The target was a DUF7344 domain-containing protein from Natrialbaceae. Its site for the binder, an antibody Fv, spanned several helices and a loop, where acidic side chains lay among hydrophobic patches. All structures and outcomes described here came from computation, and none was measured.

Target sequence: MSNVPSESSKNGSDTVDTALEALSHVHRFQLLQSLCEEDPQEAVIASVTDSVERGRDVKSVQIELYHLHLPKLEEAGFIEWEREHDQVSKGPNFDTIEKLLERLSEGRNRELLFN

Starting Fv: VH: EVQLLESGGGLVQPGGSLRLSCAASGFDIRKSRGMWVRQAPGKGLEWVSGISAYGIKIVYADSVKGRFTISRDNSKNTLYLQMNSLRAEDTAVYYCAYLKRDEKTGGYGYIWGQGTMVTVSS VL: DIQMTQSPSTLSASVGDRVTITCRASQSVYSVLAWYQQKPGKAPKLLIYKASNLLSGVPSRFSGSGSGTEFTLTISSLQPDDFATYYCQQYKLPSTFGQGTKVEIK

Folding the sequences together gives this model.
């Protein structure tokens, strides 16, 4: 019996739409892709990209991360956020993210979209 | 036991091509970040190319961009480096490496193969 | 790309010496930095990940410190097995290595 409500009784298109929205921002995308590689991680390290850091105000990026992106991903169940150690890990709905990332990699120029 | 085995190196003339292989055993490369690193004789380590989990991000060093192609075959659990238009300065030992979890600490670090030698000379 | 600059390039030391190697990044890499040891004819061996965390099995005389743009590898009391070349690496993609520091017998 699942302890996580990943029930098909929820609207399936809502779950996919929520995952697509989660992946639609560069910092959320990078964080979620990074968790595929290392789990758990510090939230800032998981979300950084070279292009963002080279031309952007690091503090404003961190403010958005903590006030917008992490709460959004946590509420959707894509991450679990341990505030005491500032760590993120895969949440109960993360499998949907992995499936979408795998499909995006097929015959695709992801590099052109977010680099 | 986790292992990475490179193959496909050898002697080739300038302008030639080689395909390097890195066969992985003991773990699934699909979920891991991989890279190729080279080292010219008597020189330091030079990162060549990398591929993220699920192949979403593929990046090349400027010195090889347009000539080298990283790829993988998940069914064979193998990473590849296709090297075209080879030059003398591409002469090096080529290593593959994958980011793996350290069971004891729970942290992550790269595991490395033993390398395969590529010599580009006339 | 982020450039990594190591100093010194070569270091002569005796057994028992405290050895310090520095690595500077052209822009912040946070703590996404690794240190490697390499002996001739061998693949690099990871010592430290995330700037300061020792890999299991690495002797405690090795330590790492720093964050952002400046990092240090320290060997508190050099042993015969420690004569080697050391590299730093920032390991986000695209990754870069420092040019190396060769530690030689004085």
């Amino acid at each position: 019996m699942s302890n996580v409500p990943s029930e098909s009784s929820k609207n399936g298109s809502d779950t996919v739409d929520t995952a697509l929205e989660a992946l639609s921002h560069v910092h959320r995308f990078q964080l979620l892709q990074s968790l595929c590689e290392e789990d758990p991680q510090e939230a800032v390290i998981a979300s950084v990209t070279d292009s963002v850091e080279r031309g952007r105000d690091v503090k404003s990026v961190q403010i958005e991360l903590y006030h917008l992106h992490l709460p959004k991903l946590e509420e959707a169940g894509f991450i679990e956020w341990e505030r005491e150690h500032d760590q993120v890990s895969k949440g109960p709905n993360f499998d949907t993210i992995e499936k979408l990332l795998e499909r995006l990699s097929e015959g695709r120029n992801r590099e052109l979209l977010f680099n | 036991e986790v292992q990475l085995l490179e193959s496909g190196g050898g002697l080739v003339q300038p302008g030639g091509s080689l395909r390097l292989s890195c066969a992985a055993s003991g773990f699934d490369i699909r979920k891991s970040r991989g890279m190729w690193v080279r080292q010219a004789p008597g020189k330091g380590l030079e990162w060549v190319s990398g591929i993220s989990a699920y192949g979403i991000k593929i990046v090349y060093a400027d010195s090889v961009k347009g000539r080298f192609t990283i790829s993988r075959d998940n069914s064979k659990n193998t990473l590849y480096l296709q090297m075209n238009s080879l030059r003398a300065e591409d002469t090096a030992v080529y290593y593959c490496a994958y980011l793996k979890r350290d069971e004891k600490t729970g942290g992550y670090g790269y595991i490395w193969g033993q390398g395969t030698m590529v010599t580009v000379s006339s | 790309d982020i450039q990594m600059t190591q100093s010194p390039s070569t270091l002569s030391a005796s057994v028992g010496d405290r050895v310090t190697i520095t690595c500077r990044a052209s822009q912040s890499v946070y703590s996404v930095l690794a240190w490697y040891q390499q002996k001739p004819g061998k693949a690099p061996k990871l010592l430290i990940y995330k700037a300061s965390n020792l890999l299991s099995g690495v002797p405690s005389r090795f330590s790492g410190s720093g964050s952002g743009t400046e990092f240090t590898l320290t060997i508190s009391s050099l042993q015969p097995d420690d004569f080697a070349t050391y590299y730093c690496q920032q390991y986000k993609l695209p990754s870069t290595f420092g040019q190396g520091t060769k530690v030689e017998i004085k």

Residues are numbered sequentially along each chain, not by an antibody scheme. In the starting model, the heavy-chain loops faced target residues C36 to D39 and the helix bearing E98 to S105, while the light-chain loops lay against target V44, I45, V48 and D50. Each mutant was built from, and compared with, the best design up to that point, termed the incumbent.

Heavy-chain Y54H, in CDR-H2, ranked far lower than the starting design. The tyrosine had rested against target C36 and E102, with a hydrogen bond to E98 and another from its backbone to S105. The histidine mutant could not be placed reliably on the target, possibly because a smaller, more polar ring covered this surface poorly.

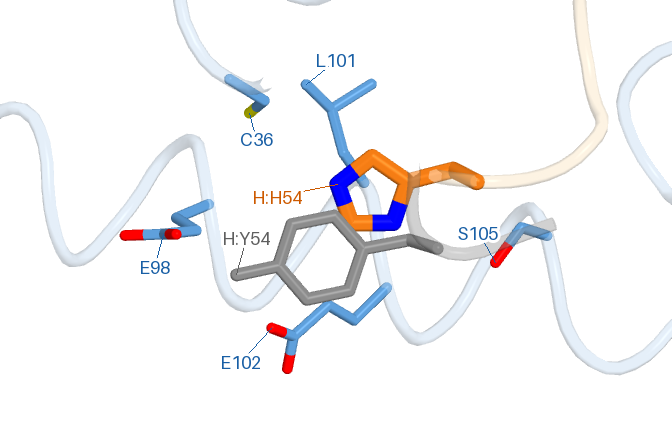
Heavy-chain Y54H, with the old side chain in gray, the new one in orange, and target C36, E98, L101, E102 and S105 in blue. Here and below, any dashes link polar atoms that lie close in one sampled model; the description keeps to bonds found in a majority of the models.

The predicted effect of heavy-chain Y110W, in CDR-H3, was strongly negative. The tyrosine had made no consistent contact with the target, yet the mutant gave no dependable complex. The contacts did not explain this result, although the larger ring may have disturbed packing within the Fv.

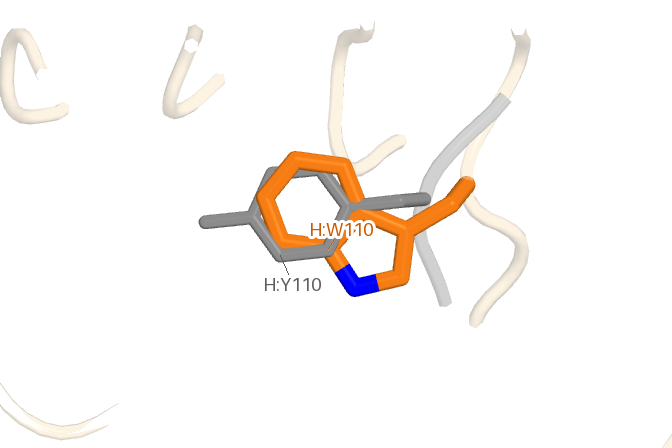
Heavy-chain Y110W superimposed on the incumbent's pose, with no target residue near enough to be drawn.

Heavy-chain Y54N was predicted to be very harmful. No binding arrangement was modelled with confidence once the tyrosine over target C36 and E102 was gone. Asparagine, like histidine, can form hydrogen bonds, so the two results suggested that polar groups could not stand in for a broad, largely hydrophobic ring.

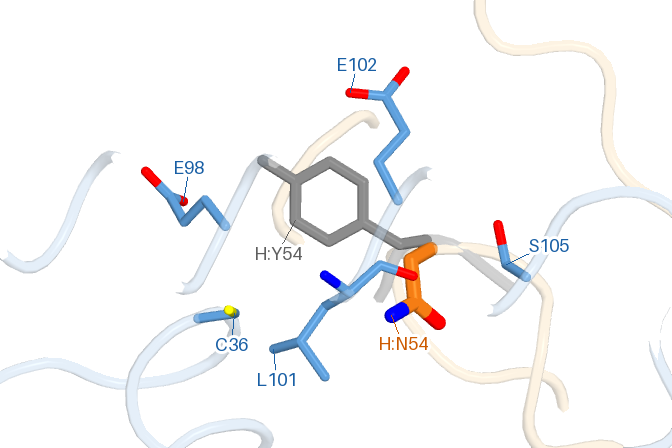
Heavy-chain Y54N laid onto the incumbent's pose, beside target C36, E98, L101, E102 and S105.

A mutant combining heavy-chain R33W with light-chain Y30L ranked far lower. The CDR-H1 arginine had formed a salt bridge with target E37, and the CDR-L1 tyrosine had covered target V44 and V48. The mutant had no well-defined position on the target. Tryptophan cannot pair with a carboxylate as arginine does, but the loss could not be assigned to either substitution alone.

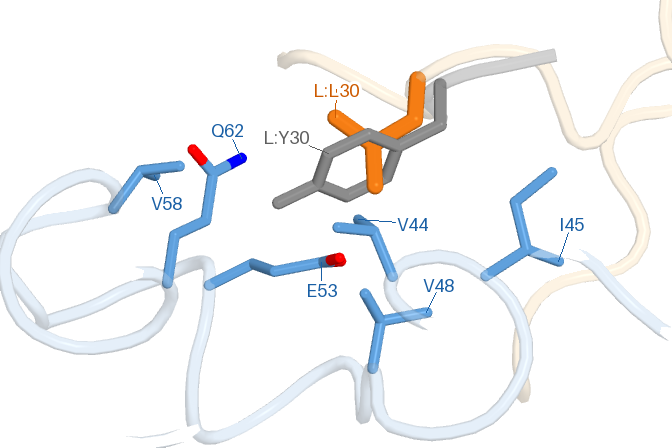
Light-chain Y30L overlaid on the incumbent's pose, with target residues including V44, I45 and V48.

For heavy-chain R33H/I56T, the predicted effect was strongly negative, and no reliable complex emerged. Histidine, short and mostly uncharged, was probably a poor partner for target E37. Threonine put a small polar group where the CDR-H2 isoleucine had met target F29, L101 and S105, a mainly hydrophobic patch. Either change, or both, could have been responsible.

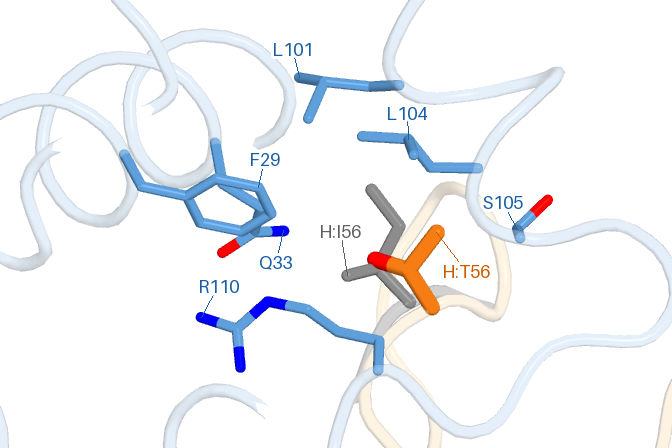
Heavy-chain I56T placed on the incumbent's pose, near target F29, L101, L104 and S105.

Heavy-chain I58L/Y108E ranked far below the incumbent. In CDR-H2, I58 had no stable target contact, whereas Y108 in CDR-H3 had lain against target E38 and hydrogen-bonded to the backbone of D39. The mutant's placement was uncertain. Trading a ring for a negative charge beside this acidic loop seemed the likelier cause, although the substitutions were not separated.

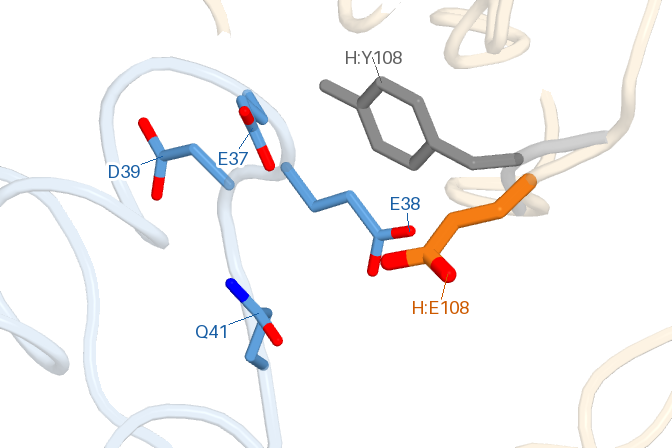
Heavy-chain Y108E superimposed on the incumbent's pose, with target E37, E38, D39 and Q41.

Heavy-chain I56F together with light-chain K92N was predicted to be helpful, and this mutant became the incumbent. Phenylalanine kept the isoleucine's contacts with target F29, L101 and S105 and also reached L104, consistent with fuller coverage of the hydrophobic patch. In CDR-L3, the lysine had contacted target I45 and hydrogen-bonded to its backbone; asparagine instead hydrogen-bonded to target T49 and lay against V52.

The Fv also shifted on the target. Heavy-chain A53 gained a backbone hydrogen bond to target Q33, heavy-chain K57 met target E53, and heavy-chain Y54 exchanged its backbone hydrogen bond to target S105 for packing against that residue. Neither substitution could be credited on its own.

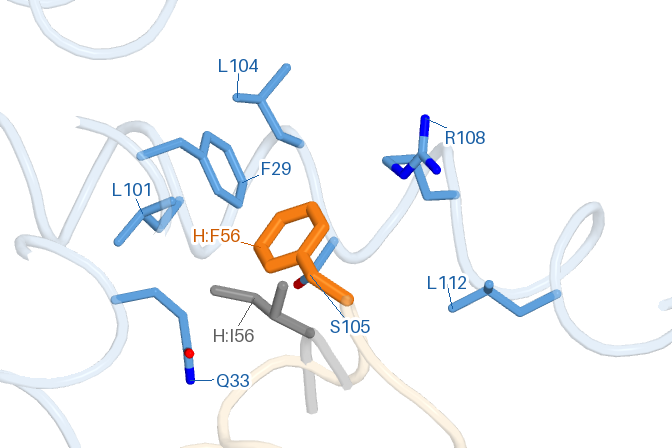
Heavy-chain I56F among target residues including F29, L101, L104 and S105.

Heavy-chain Y108R ranked lower than the new incumbent. Arginine stayed against target E38 and added a salt bridge to it, but the tyrosine's hydrogen bond to the target D39 backbone disappeared, as did a contact between light-chain I2 and target V52. A complementary charge apparently did not make up for the tyrosine's fit against this loop.

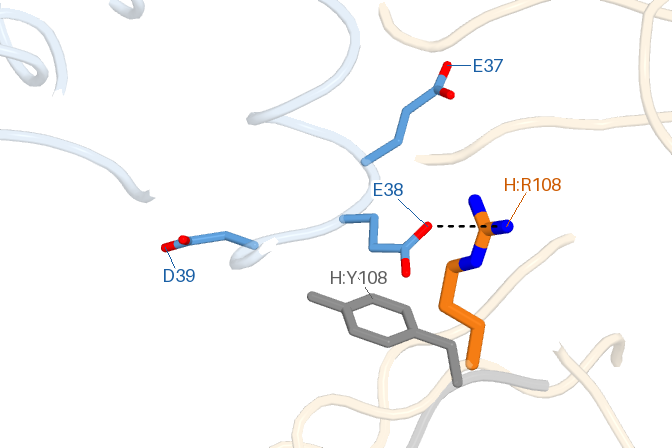
Heavy-chain Y108R beside target E37, E38 and D39.

Pairing heavy-chain R33W with light-chain K50H was predicted to be very harmful. The arginine had formed a salt bridge with target E37, and the CDR-L2 lysine one with target E38. The mutant yielded no trustworthy binding geometry, plausibly because two adjacent glutamates lost positive partners at once.

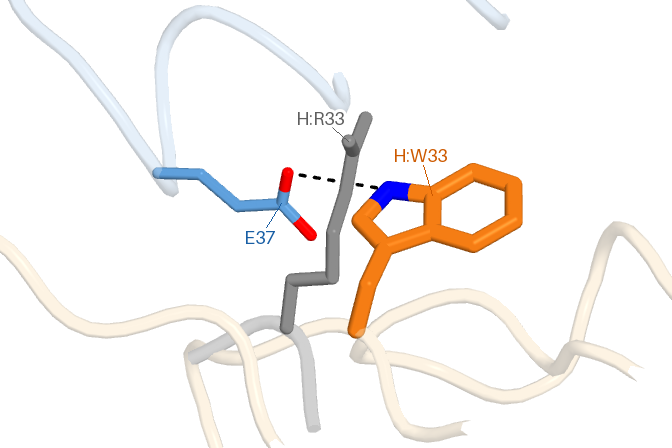
Heavy-chain R33W with target E37.

The predicted effect of heavy-chain G55M/Y108K was negative. In CDR-H2, methionine only grazed target R110, where glycine had made no consistent contact. Lysine behaved as arginine had at heavy-chain position 108, pairing with target E38 but losing the hydrogen bond to the D39 backbone. That parallel supported a preference for tyrosine, although a cost from methionine could not be excluded.

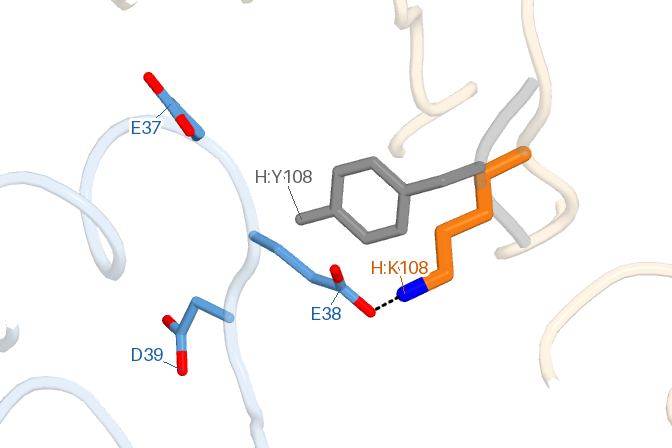
Heavy-chain Y108K next to target E37, E38 and D39.

Heavy-chain R30G/R33W ranked far lower and could not be positioned with confidence. Of these two CDR-H1 arginines, R30 had only brushed target E102 in the incumbent, while R33 had held the salt bridge to target E37. The repeated poor results without heavy-chain R33 pointed to that bridge as important, though each had involved a second substitution.

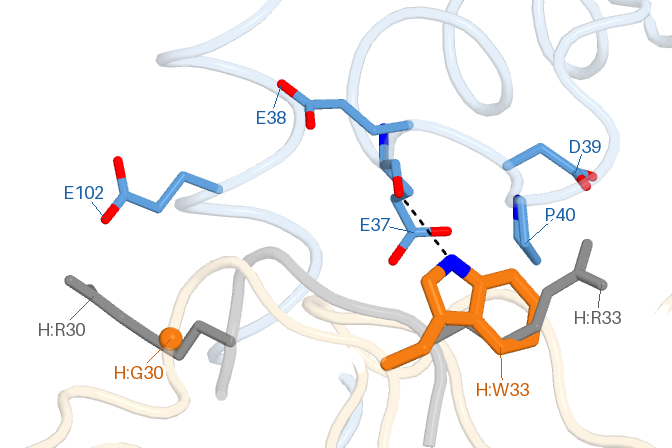
Heavy-chain R30G/R33W with target E37, E38, D39, P40 and E102.

Heavy-chain R101K, in CDR-H3, ranked higher and was carried forward. Both side chains were positively charged, and both made only marginal contact with target D39, so the local contacts did not explain the gain. Elsewhere, heavy-chain K31 acquired a salt bridge with target E98, and light-chain N92 came against target E53, suggesting an indirect benefit from small adjustments across the interface.

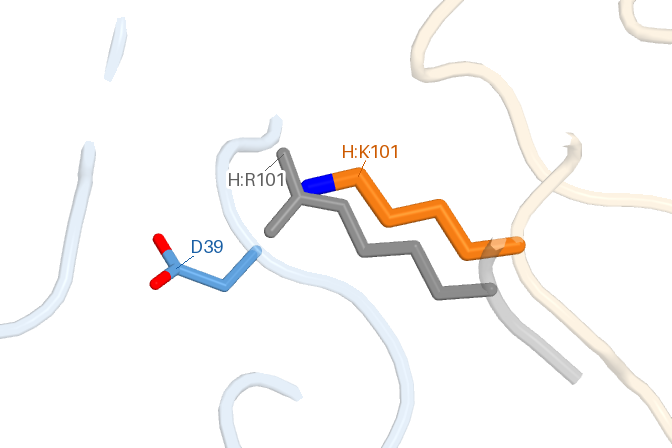
Heavy-chain R101K near target D39.

Light-chain Y30V/S31R had a positive predicted effect and became the incumbent. The tyrosine had covered target V44, I45 and V48, and the smaller valine retained I45 and V48. The serine had scarcely reached target I45, whereas arginine formed a salt bridge with target E42. This new charge pair may have outweighed the reduced packing, which included a lost contact between light-chain K50 and target I45, but neither CDR-L1 substitution was examined alone.

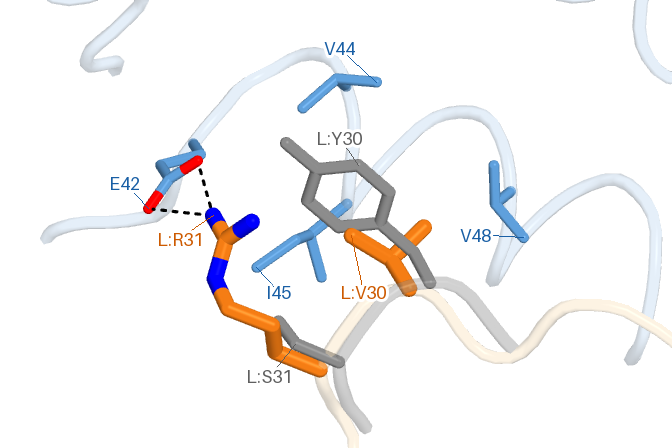
Light-chain Y30V/S31R with target E42, V44, I45 and V48.

Heavy-chain Y54F/G55D was predicted to be harmless but no better, and the incumbent was retained. Phenylalanine gave up the hydrogen bond to target E98, kept the contacts with C36, E102 and S105, and added L101. Aspartate made no stable contact, where glycine had lightly touched target R110. Heavy-chain R30 gained a salt bridge with target E102 and light-chain K50 regained target I45, while heavy-chain A53 lost its hydrogen bond to target Q33 and heavy-chain F56 lost contact with target F114. These changes may have roughly cancelled.

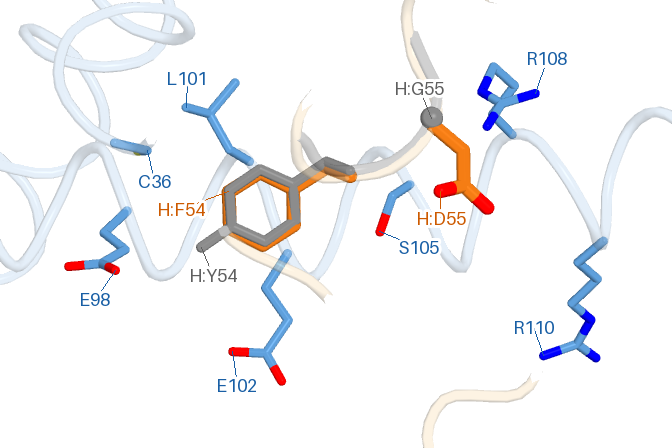
Heavy-chain Y54F/G55D with target residues including C36, E98, L101, E102, S105 and R110.

Heavy-chain K57R, in CDR-H2, ranked about level with the incumbent and was not adopted. Like lysine, arginine lay against target E53 and hydrogen-bonded to its backbone. It also formed a salt bridge with that glutamate, but the extra interaction brought no evident advantage.

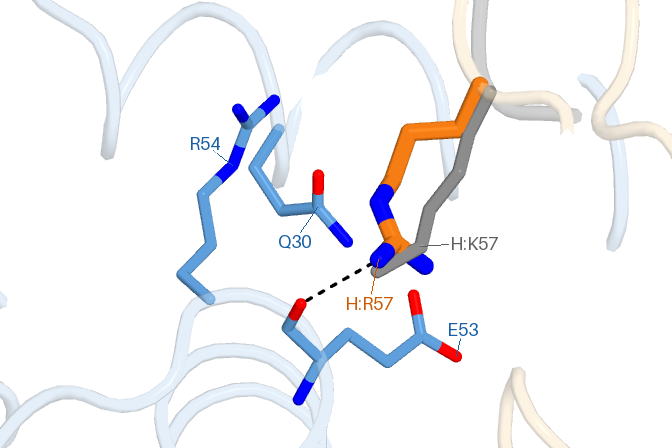
Heavy-chain K57R beside target Q30, E53 and R54.

For heavy-chain Y54F alone, the predicted effect was neutral, leaving the incumbent in place. The ring again lay against target C36, L101, E102 and S105 without the hydrogen bond to E98. Heavy-chain K31 gained packing against target E98, and heavy-chain A53 lost its hydrogen bond to target Q33. Set beside the histidine and asparagine mutants, this suggested that the six-membered aromatic ring mattered and the hydroxyl was dispensable.

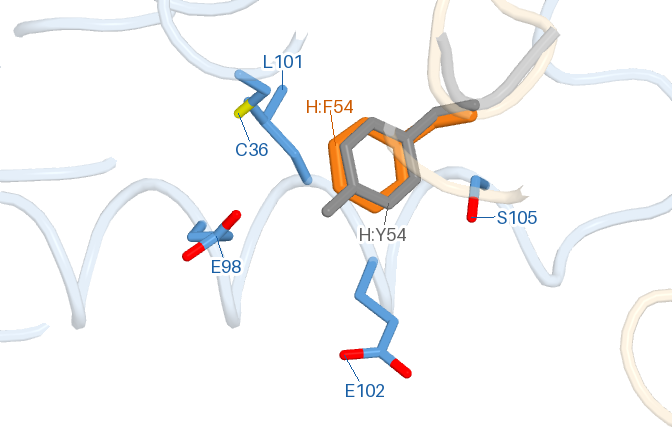
Heavy-chain Y54F with target C36, E98, L101, E102 and S105.

Heavy-chain G55D alone ranked far lower. The glycine's glancing contact with target R110 was lost, aspartate found no steady partner, and the Fv shifted, separating heavy-chain F56 from target F114. Glycine may help CDR-H2 adopt a shape that seats its two aromatic neighbours. However, the same aspartate had been tolerated alongside heavy-chain Y54F, so its cost depended on context in a way the contacts did not explain.

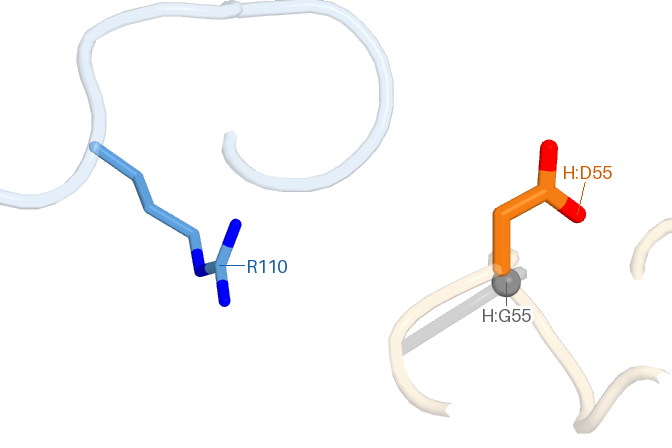
Heavy-chain G55D near target R110.

The best design overall carried heavy-chain I56F/R101K and light-chain Y30V/S31R/K92N. It ranked far higher than the starting design, and its interface was predicted with confidence.

Final Fv: VH: EVQLLESGGGLVQPGGSLRLSCAASGFDIRKSRGMWVRQAPGKGLEWVSGISAYGFKIVYADSVKGRFTISRDNSKNTLYLQMNSLRAEDTAVYYCAYLKKDEKTGGYGYIWGQGTMVTVSS VL: DIQMTQSPSTLSASVGDRVTITCRASQSVVRVLAWYQQKPGKAPKLLIYKASNLLSGVPSRFSGSGSGTEFTLTISSLQPDDFATYYCQQYNLPSTFGQGTKVEIK

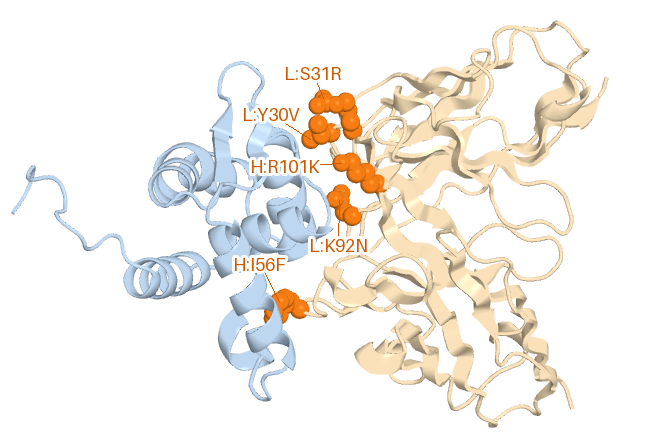
The whole final complex, with the target in pale blue, the binder in pale orange and the side chains that differ from the start as orange spheres.

Taken together, the predictions favored a binder with aromatic CDR-H2 side chains on the target's helices and positive charges facing its glutamates. Heavy-chain position 54 accepted tyrosine or phenylalanine over target C36, E102 and S105. Phenylalanine at heavy-chain position 56 covered target F29, L101, L104 and F114, and was favored jointly with light-chain N92 against target T49, V52 and E53. Light-chain V30 and R31, likewise favored as a pair, supplied a small hydrophobic group for target I45 and V48 and a charge for E42. The other modelled salt bridges joined heavy-chain R33 to target E37 and E53, heavy-chain K31 to target E98, heavy-chain R30 to target E106, and light-chain K50 to target E38. In the heavy chain, lysine was preferred to arginine at position 101, and either served at position 57.

An added salt bridge was not enough in itself: at heavy-chain position 108, the predictions favored a tyrosine hydrogen-bonded to the target D39 backbone over designs with a charged replacement. They also argued against smaller polar residues at heavy-chain position 54, tryptophan at heavy-chain position 110, aspartate at heavy-chain position 55 while Y54 was present and, on the evidence of double mutants only, removal of heavy-chain R33.